Stepwise replacements in a minibinder against a bacterial Zn-dependent hydrolase

The target is a bacterial Zn-dependent hydrolase, possibly a single domain of it, with this sequence: MLDPHRTLAELQELRRRTSNELGAQRVAYTPPWHAARAFLNEQLADLPVTAETDPAGNLWVTLPGVSKQELWIGGHLDSVPNGGWLDGCLNVFAGLEVLRRVNTQYAGRPPVTVRLVDWADEFEA

The starting minibinder has this sequence: SRQEELFILFFEALEAIPVHQYVTIVEAASKVAAILDMKDEKEQDKEIDKLMKVLYKIIKENQ

Computed backbone of the complex, before any changes:
């Protein structure tokens, strides 16, 4: 079952760690962005997932499935300076909640592989 | 609040759809984030109403 209150709490904590009174400060490859990546990794600790960074810097969180088919859920933790507190990262943490549901629903053996992707540089793309 | 209602309803819609449709989560989440980041409360309220109608329809169609 999806837990929106857990997701809201996670987004509020991300905001607390990575924003100031002007907004989100999660510019890619800067300390607040690294803090956001670290916070996401903290939430993965109890899931049977792997987390890997590709050469472009994107983070791939994989819940392996029983078939070769894949489902990708993507967002971005990076923000513009003084950005909105939800843009891109709502996708990431909603996707995390979906990973949790899929893991529970299928007892860790989903019919397809599900990957959560944090695109490293969304505002340049 | 209206903002919290939209946030909760978004997750109810996600709960209602089959797992193979979760790729559309990115598009819906982006719209929710854009609306909740709006500074104009009057325009935000209008956009909340519009998106809530869409989300209620998704929930009904998957019951």
């Amino acid at each position: 079952m999806l837990d929106p209150h857990r997701t809201l709490a996670e987004l509020q904590e991300l905001r607390r760690r990575t924003s100031n009174e002007l907004g989100a400060q999660r510019v890619a490859y800067t300390p607040p962005w690294h803090a956001a990546r670290a916070f996401l990794n903290e939430q993965l600790a109890d899931l049977p997932v792997t987390a890997e960074t590709d050469p472009a810097g994107n983070l791939w969180v994989t819940l392996p499935g029983v078939s070769k088919q894949e489902l990708w859920i993507g967002g971005h933790l990076d923000s513009v300076p003084n950005g909105g507190w939800l843009d891109g990262c709502l996708n990431v943490f909603a996707g995390l909640e979906v990973l949790r549901r899929v893991n529970t629903q299928y007892a860790g053996r989903p019919p397809v592989t599900v990957r959560l992707v944090d695109w490293a540089d969304e505002f340049e793309a | 609040s209206r903002q919290e209602e939209l946030f909760i309803l978004f997750f109810e819609a996600l709960e209602a759809i089959p797992v193979h449709q979760y790729v559309t989560i990115v598009e819906a989440a982006s719209k929710v984030a854009a609306i909740l980041d709006m500074k104009d409360e009057k325009e935000q309220d209008k956009e909340i109403d519009k998106l809530m109608k869409v989300l209620y329809k998704i929930i009904k169609e998957n019951q």

All structures and binding effects described here are inferred by computation, not observed in experiments.

The first step makes two replacements in the binder's second helix, I25→L and V26→N, and together they are expected to enhance affinity. I25 has no consistent contact with the target, whereas the leucine just reaches target I73 and V98. Position 26 keeps its backbone hydrogen bond to target N91, and the asparagine adds one to the backbone of target G74, which a valine side chain cannot do. Either change could account for the gain, and both are carried forward in the parent, the best design so far, on which the next step is built.

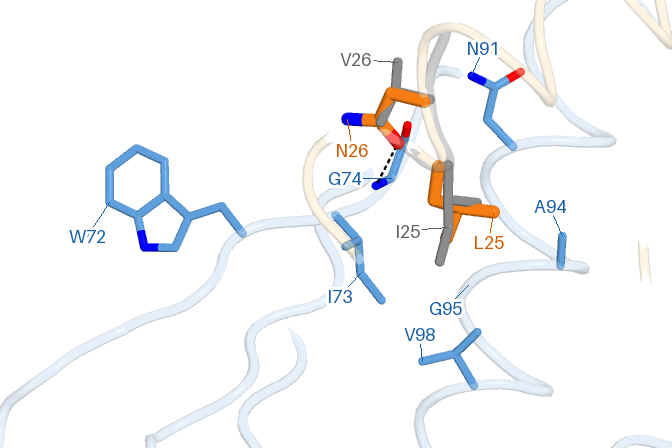
I25→L and V26→N, with old side chains in gray, new ones in orange and target residues, including I73, G74, N91 and V98, in blue. Here and below, any dashes link polar atoms that lie close in one sampled model; the text follows the consensus of the predictions, so the two can differ.

A turn further along the same helix, A29→Y is predicted to weaken binding greatly. The alanine rests against target L90 and N91. Tyrosine still meets N91 and reaches target A94, but it leaves L90, and the backbone hydrogen bond from binder N26 to N91 disappears. The likely reading is that the helix lies very close to the target here and cannot accommodate a ring without shifting.

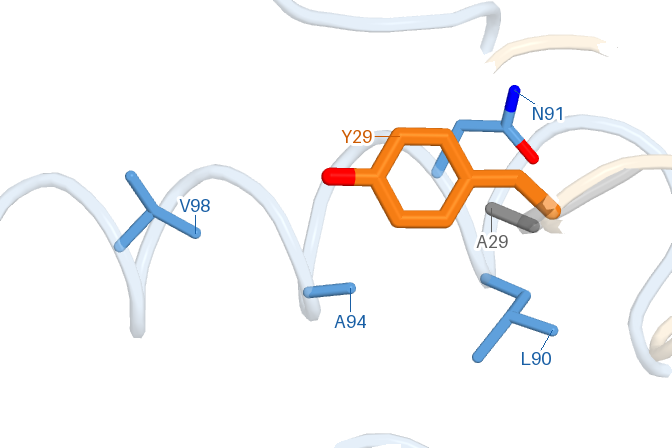
A29→Y beside target L90, N91, A94 and V98.

V32→N, also in the second helix, gives a much poorer predicted binder. Both side chains lie against target L90, so the contact survives while its chemistry changes. Valine offers the leucine a purely hydrocarbon surface. Asparagine is of similar size, but its amide presumably gives up water on binding and finds no hydrogen-bond partner on the target in return. The parent keeps valine.

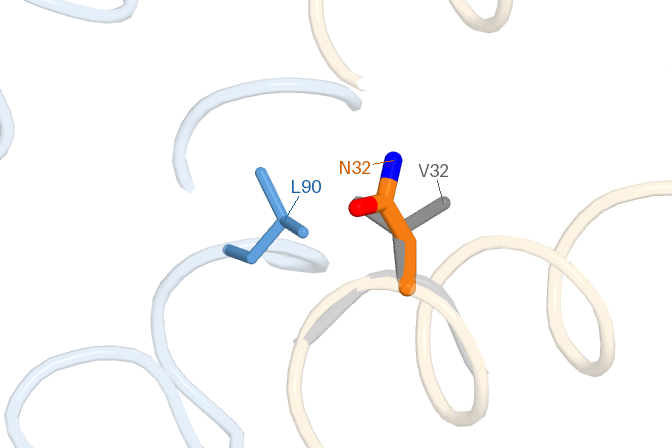
V32→N next to target L90.

The next step returns to binder position 29 with A29→H, which is predicted to be strongly deleterious. Histidine contacts only target N91, and as with tyrosine, both the L90 contact and the backbone hydrogen bond from binder N26 to N91 are lost. That two chemically different rings cause the same losses suggests that bulk is the problem. Alanine stays.

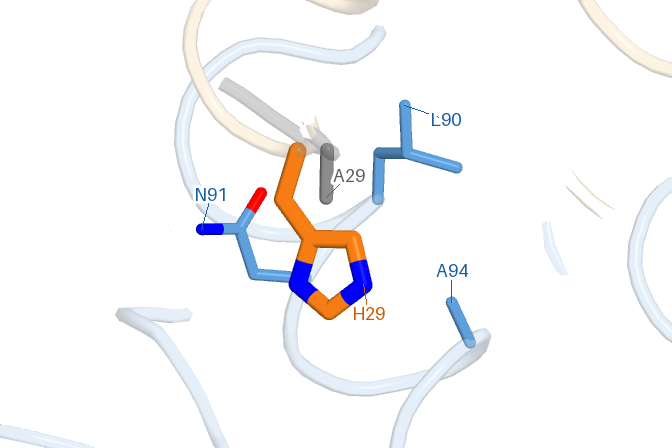
A29→H with target L90, N91 and A94.

Further down the second helix, D37→E is predicted to strengthen binding. In the parent, the aspartate touches only G84 in a target loop. Glutamate keeps that contact, lies against target L86 and hydrogen-bonds to the backbone of target W85, L86 and D87. The charge is unchanged, so the benefit probably comes from reach: an extra methylene can bring the carboxylate up to the backbone NH groups that a loop often leaves exposed. E37 joins the parent.

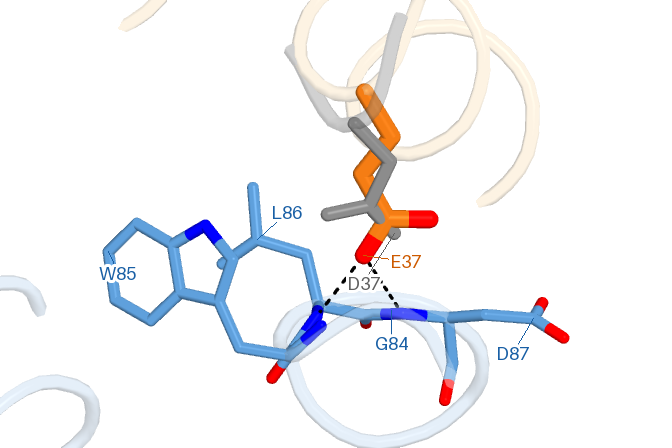
D37→E at target G84, W85, L86 and D87.

N26→S is predicted to be neutral. Like asparagine, serine hydrogen-bonds to the backbone of target G74, and the bond from the binder's own backbone to target N91 persists. A small hydroxyl therefore seems able to do the amide's job at this point on the second helix. With no advantage to the replacement, the parent retains N26.

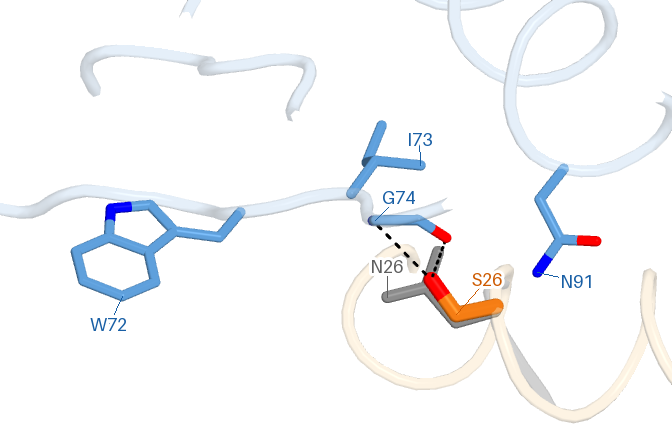
N26→S near target W72, I73, G74 and N91.

At the beginning of the second helix, V19→L is expected to enhance affinity. Valine only grazes a hydrophobic cluster formed by target L71, V102, Y106 and P111, while leucine settles against these same residues. Binder V23, a turn away, also comes into contact with L71. Leucine extends one carbon further from the backbone, and it plausibly fills space that valine leaves open. The replacement is kept.

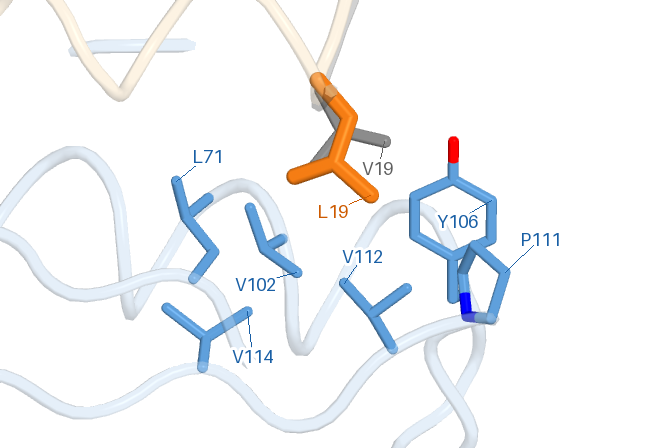
V19→L among target L71, V102, Y106, P111, V112 and V114.

In the binder's first helix, I8→F is expected to leave affinity essentially unchanged. Isoleucine skims target P4 and H5, the ring makes fuller contact with both, and binder L25 closes up on target V98. These added contacts bring no evident benefit, perhaps because position 8 lies toward the rim of the interface. I8 remains in the parent.

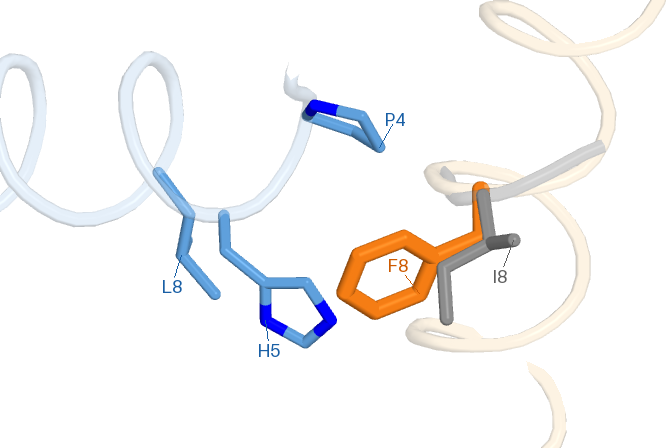
I8→F alongside target P4, H5 and L8.

I17→M, in the loop between the binder's first two helices, is predicted to be beneficial. Isoleucine makes no lasting contact with the target, but with methionine the backbone at this position hydrogen-bonds to target R101. Elsewhere, binder I8 now lies against target P4, binder F10 against target L90, and binder L25 against target V98. None of this involves the methionine side chain directly, so the effect looks indirect. Removing a β-branched residue may let the loop relax and the helices seat more closely. M17 is carried forward.

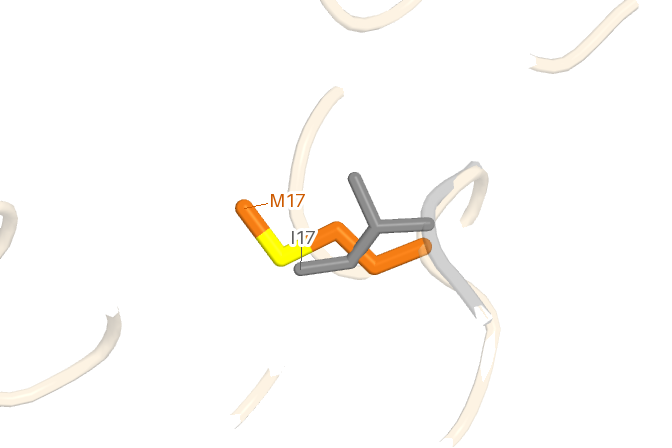
I17→M in the binder, with no target residue close enough to be drawn.

The paired replacements F11→R and L14→P, both in the first helix, are expected to reduce affinity severely. In the parent, F11 sits among target L2, P4, T7, A94 and E97, and the backbone of L14 hydrogen-bonds to target R101. The variant cannot be placed reliably on the target, so its contacts are unknown. Arginine would put a charge into a largely nonpolar site, and proline, which has no backbone NH, tends to disrupt a helix. Either could be responsible, and neither is kept.

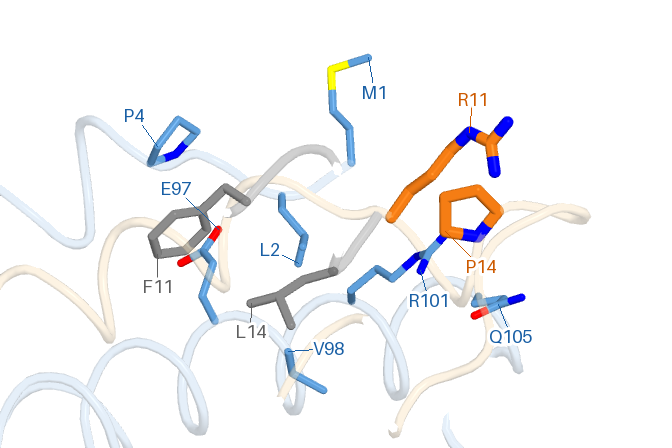
F11→R and L14→P, with the variant laid onto the parent's pose, near target L2, P4, E97, V98 and R101.

Another pair in that helix, F11→I with E15→Q, yields a poorer predicted binder. Isoleucine still touches target L2, P4 and A94 but no longer reaches T7 or E97. Glutamine preserves the glutamate's contacts with target M1 and L2 and the backbone-mediated hydrogen bonds to L2 and R101, but without a charge it forfeits the salt bridge to R101. The neighbors adjust too: binder F7 gains target L90 as binder F10 loses it, and binder L14 meets target V98. The cost may come from the missing ring, the missing charge or both, and the parent stands.

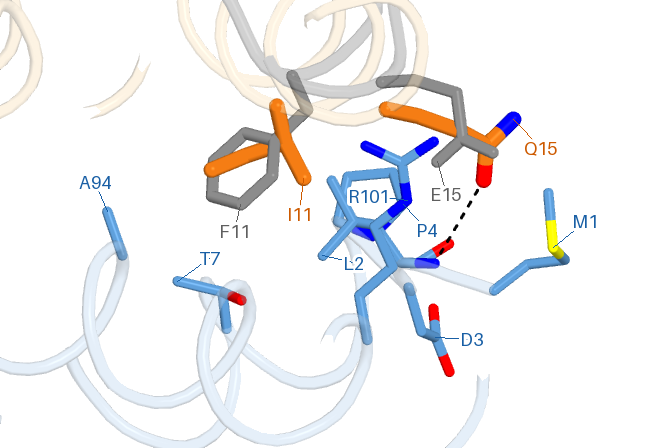
F11→I and E15→Q with target M1, L2, P4, T7, A94 and R101.

Back in the second helix, L25→M together with E37→W is predicted to be neutral. Leucine contacts target G95 and V98; methionine keeps V98 and exchanges G95 for I73 and A94. Tryptophan lies along target G83, G84 and W85, giving up the glutamate's contact with L86 and its hydrogen bonds to the loop backbone. Binder F7 also loses touch with target T7. New surface contact may offset the lost hydrogen bonds, or one replacement may mask the other. The parent keeps L25 and E37.

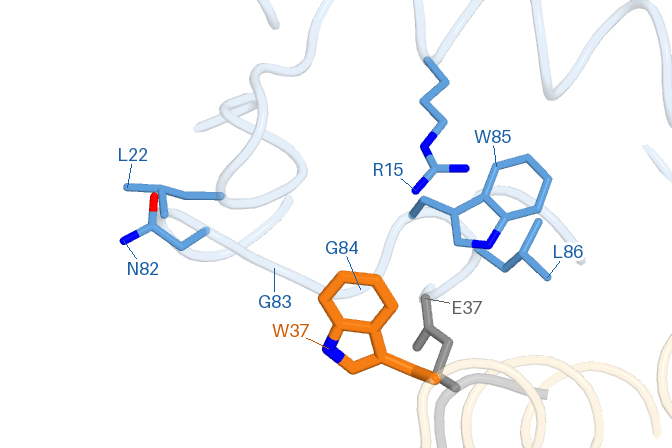
E37→W near target residues including G83, G84, W85 and L86.

Binding is predicted to weaken sharply with F10→R in the first helix. Phenylalanine covers target L90 and A94, whereas arginine only brushes A94. The changes spread further: the backbones of binder E15 and M17 lose their hydrogen bonds to target R101, although E15 gains a packing contact there, and binder L19 parts from target V102. A charged group probably suits this nonpolar patch so poorly that the binder sits differently. F10 is retained.

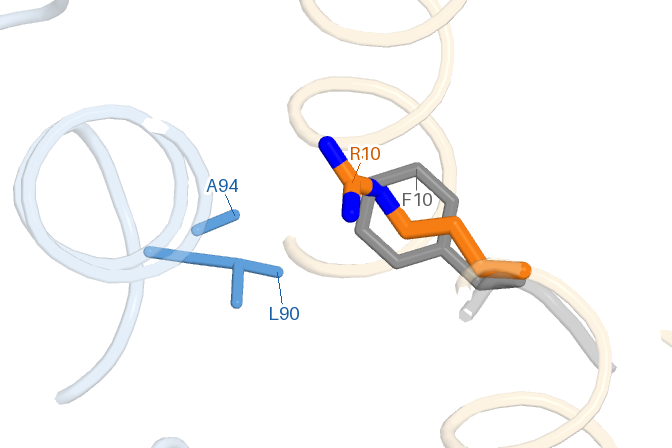
F10→R opposite target L90 and A94.

E37→Q is expected to have no appreciable effect on affinity. Glutamine reproduces the glutamate's contacts with target G84 and L86 and its hydrogen bonds to the backbone of W85 and L86. It adds a hydrogen bond to target D87, while binder F10 loses contact with target L90. Negative charge thus appears dispensable here. Glutamate, glutamine and tryptophan all extend further than aspartate, which fits the idea that reaching the loop is what matters. E37 stays.

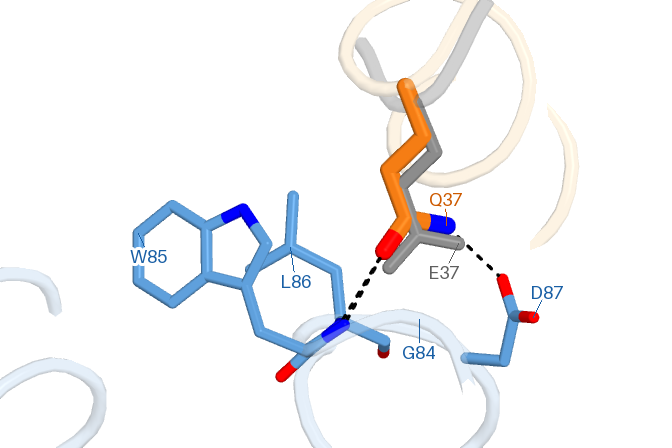
E37→Q beside target G84, W85, L86 and D87.

Early in the first helix, F7→Y makes neither a better nor a poorer predicted binder. Phenylalanine nestles against target P4, T7, L8 and L11. Tyrosine keeps P4 and L8 and hydrogen-bonds to their backbone, but it gives up T7 and L11. The polar gain and the loss of packing seem roughly to cancel, and the parent keeps F7.

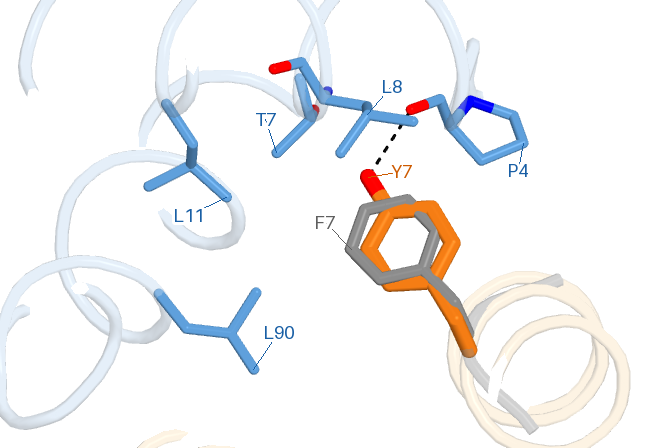
F7→Y with target P4, T7, L8, L11 and L90.

A33→L, in the second helix, is predicted to be deleterious. Alanine fits against target L86 and L90, while leucine contacts L86 and D87 instead. Binder F10 and A29 also lose L90, and binder E37 loses target G84. Although leucine is more hydrophobic, its bulk probably props the helix away from the target, much as the rings appear to do at position 29. The replacement is dropped.

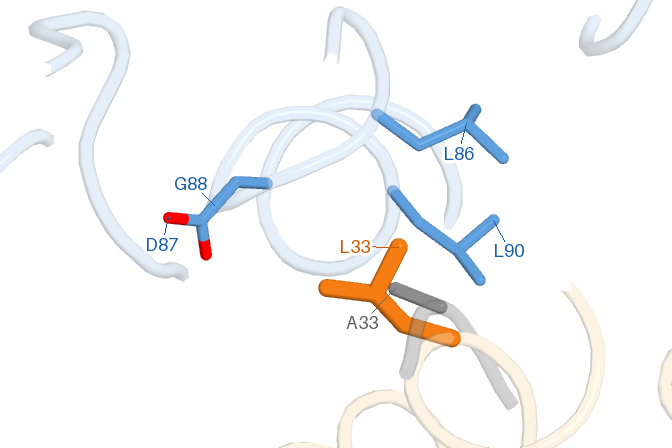
A33→L near target L86, D87, G88 and L90.

The best design overall is the parent established by I17→M. It carries I17→M, V19→L, I25→L, V26→N and D37→E, has a confidently modelled interface and is a far better predicted binder than the starting design.

Its sequence is: SRQEELFILFFEALEAMPLHQYVTLNEAASKVAAILEMKDEKEQDKEIDKLMKVLYKIIKENQ

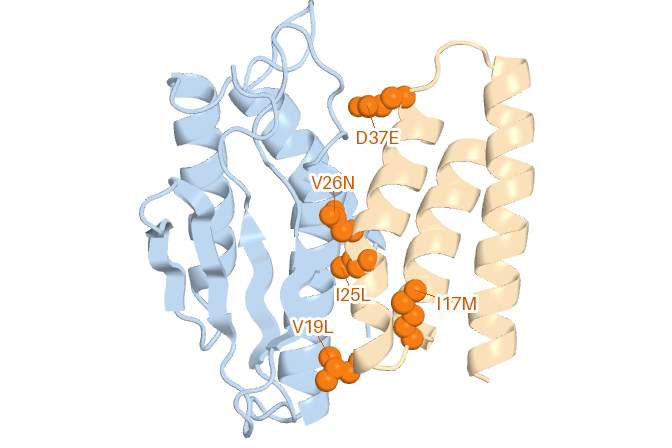
The whole final complex, with the target in pale blue, the binder in pale orange and the side chains that differ from the start as orange spheres.

Against this target, the predictions favor a largely hydrophobic face across two helices, with polar groups where the target offers partners. On the binder's first helix, they favor aromatic rings: phenylalanine or tyrosine at 7 against target P4 and L8, F10 over target L90 and A94, and F11 between the target's N-terminal segment and A94. Binder E15 supplies a salt bridge to target R101, though its value is not separated from that of F11. Methionine is preferred to isoleucine at loop position 17. On the second helix, they favor leucine at 19 for the cluster around target L71 and V102, alanine at the close approaches 29 and 33, and nonpolar valine at 32. A hydrophobic residue at 25 with asparagine or serine at 26 serves well, as does glutamate or glutamine at 37 to reach the backbone of target W85 and L86. Binder Y22, S30 and L36 contact target R101, N91 and L86, respectively, but their preferences are untested. The predictions disfavor bulk at 29 or 33, a polar or charged side chain at 10 or 32, and the joint loss of the F11 ring and the E15 charge. They also argue strongly against combining arginine at 11 with proline at 14.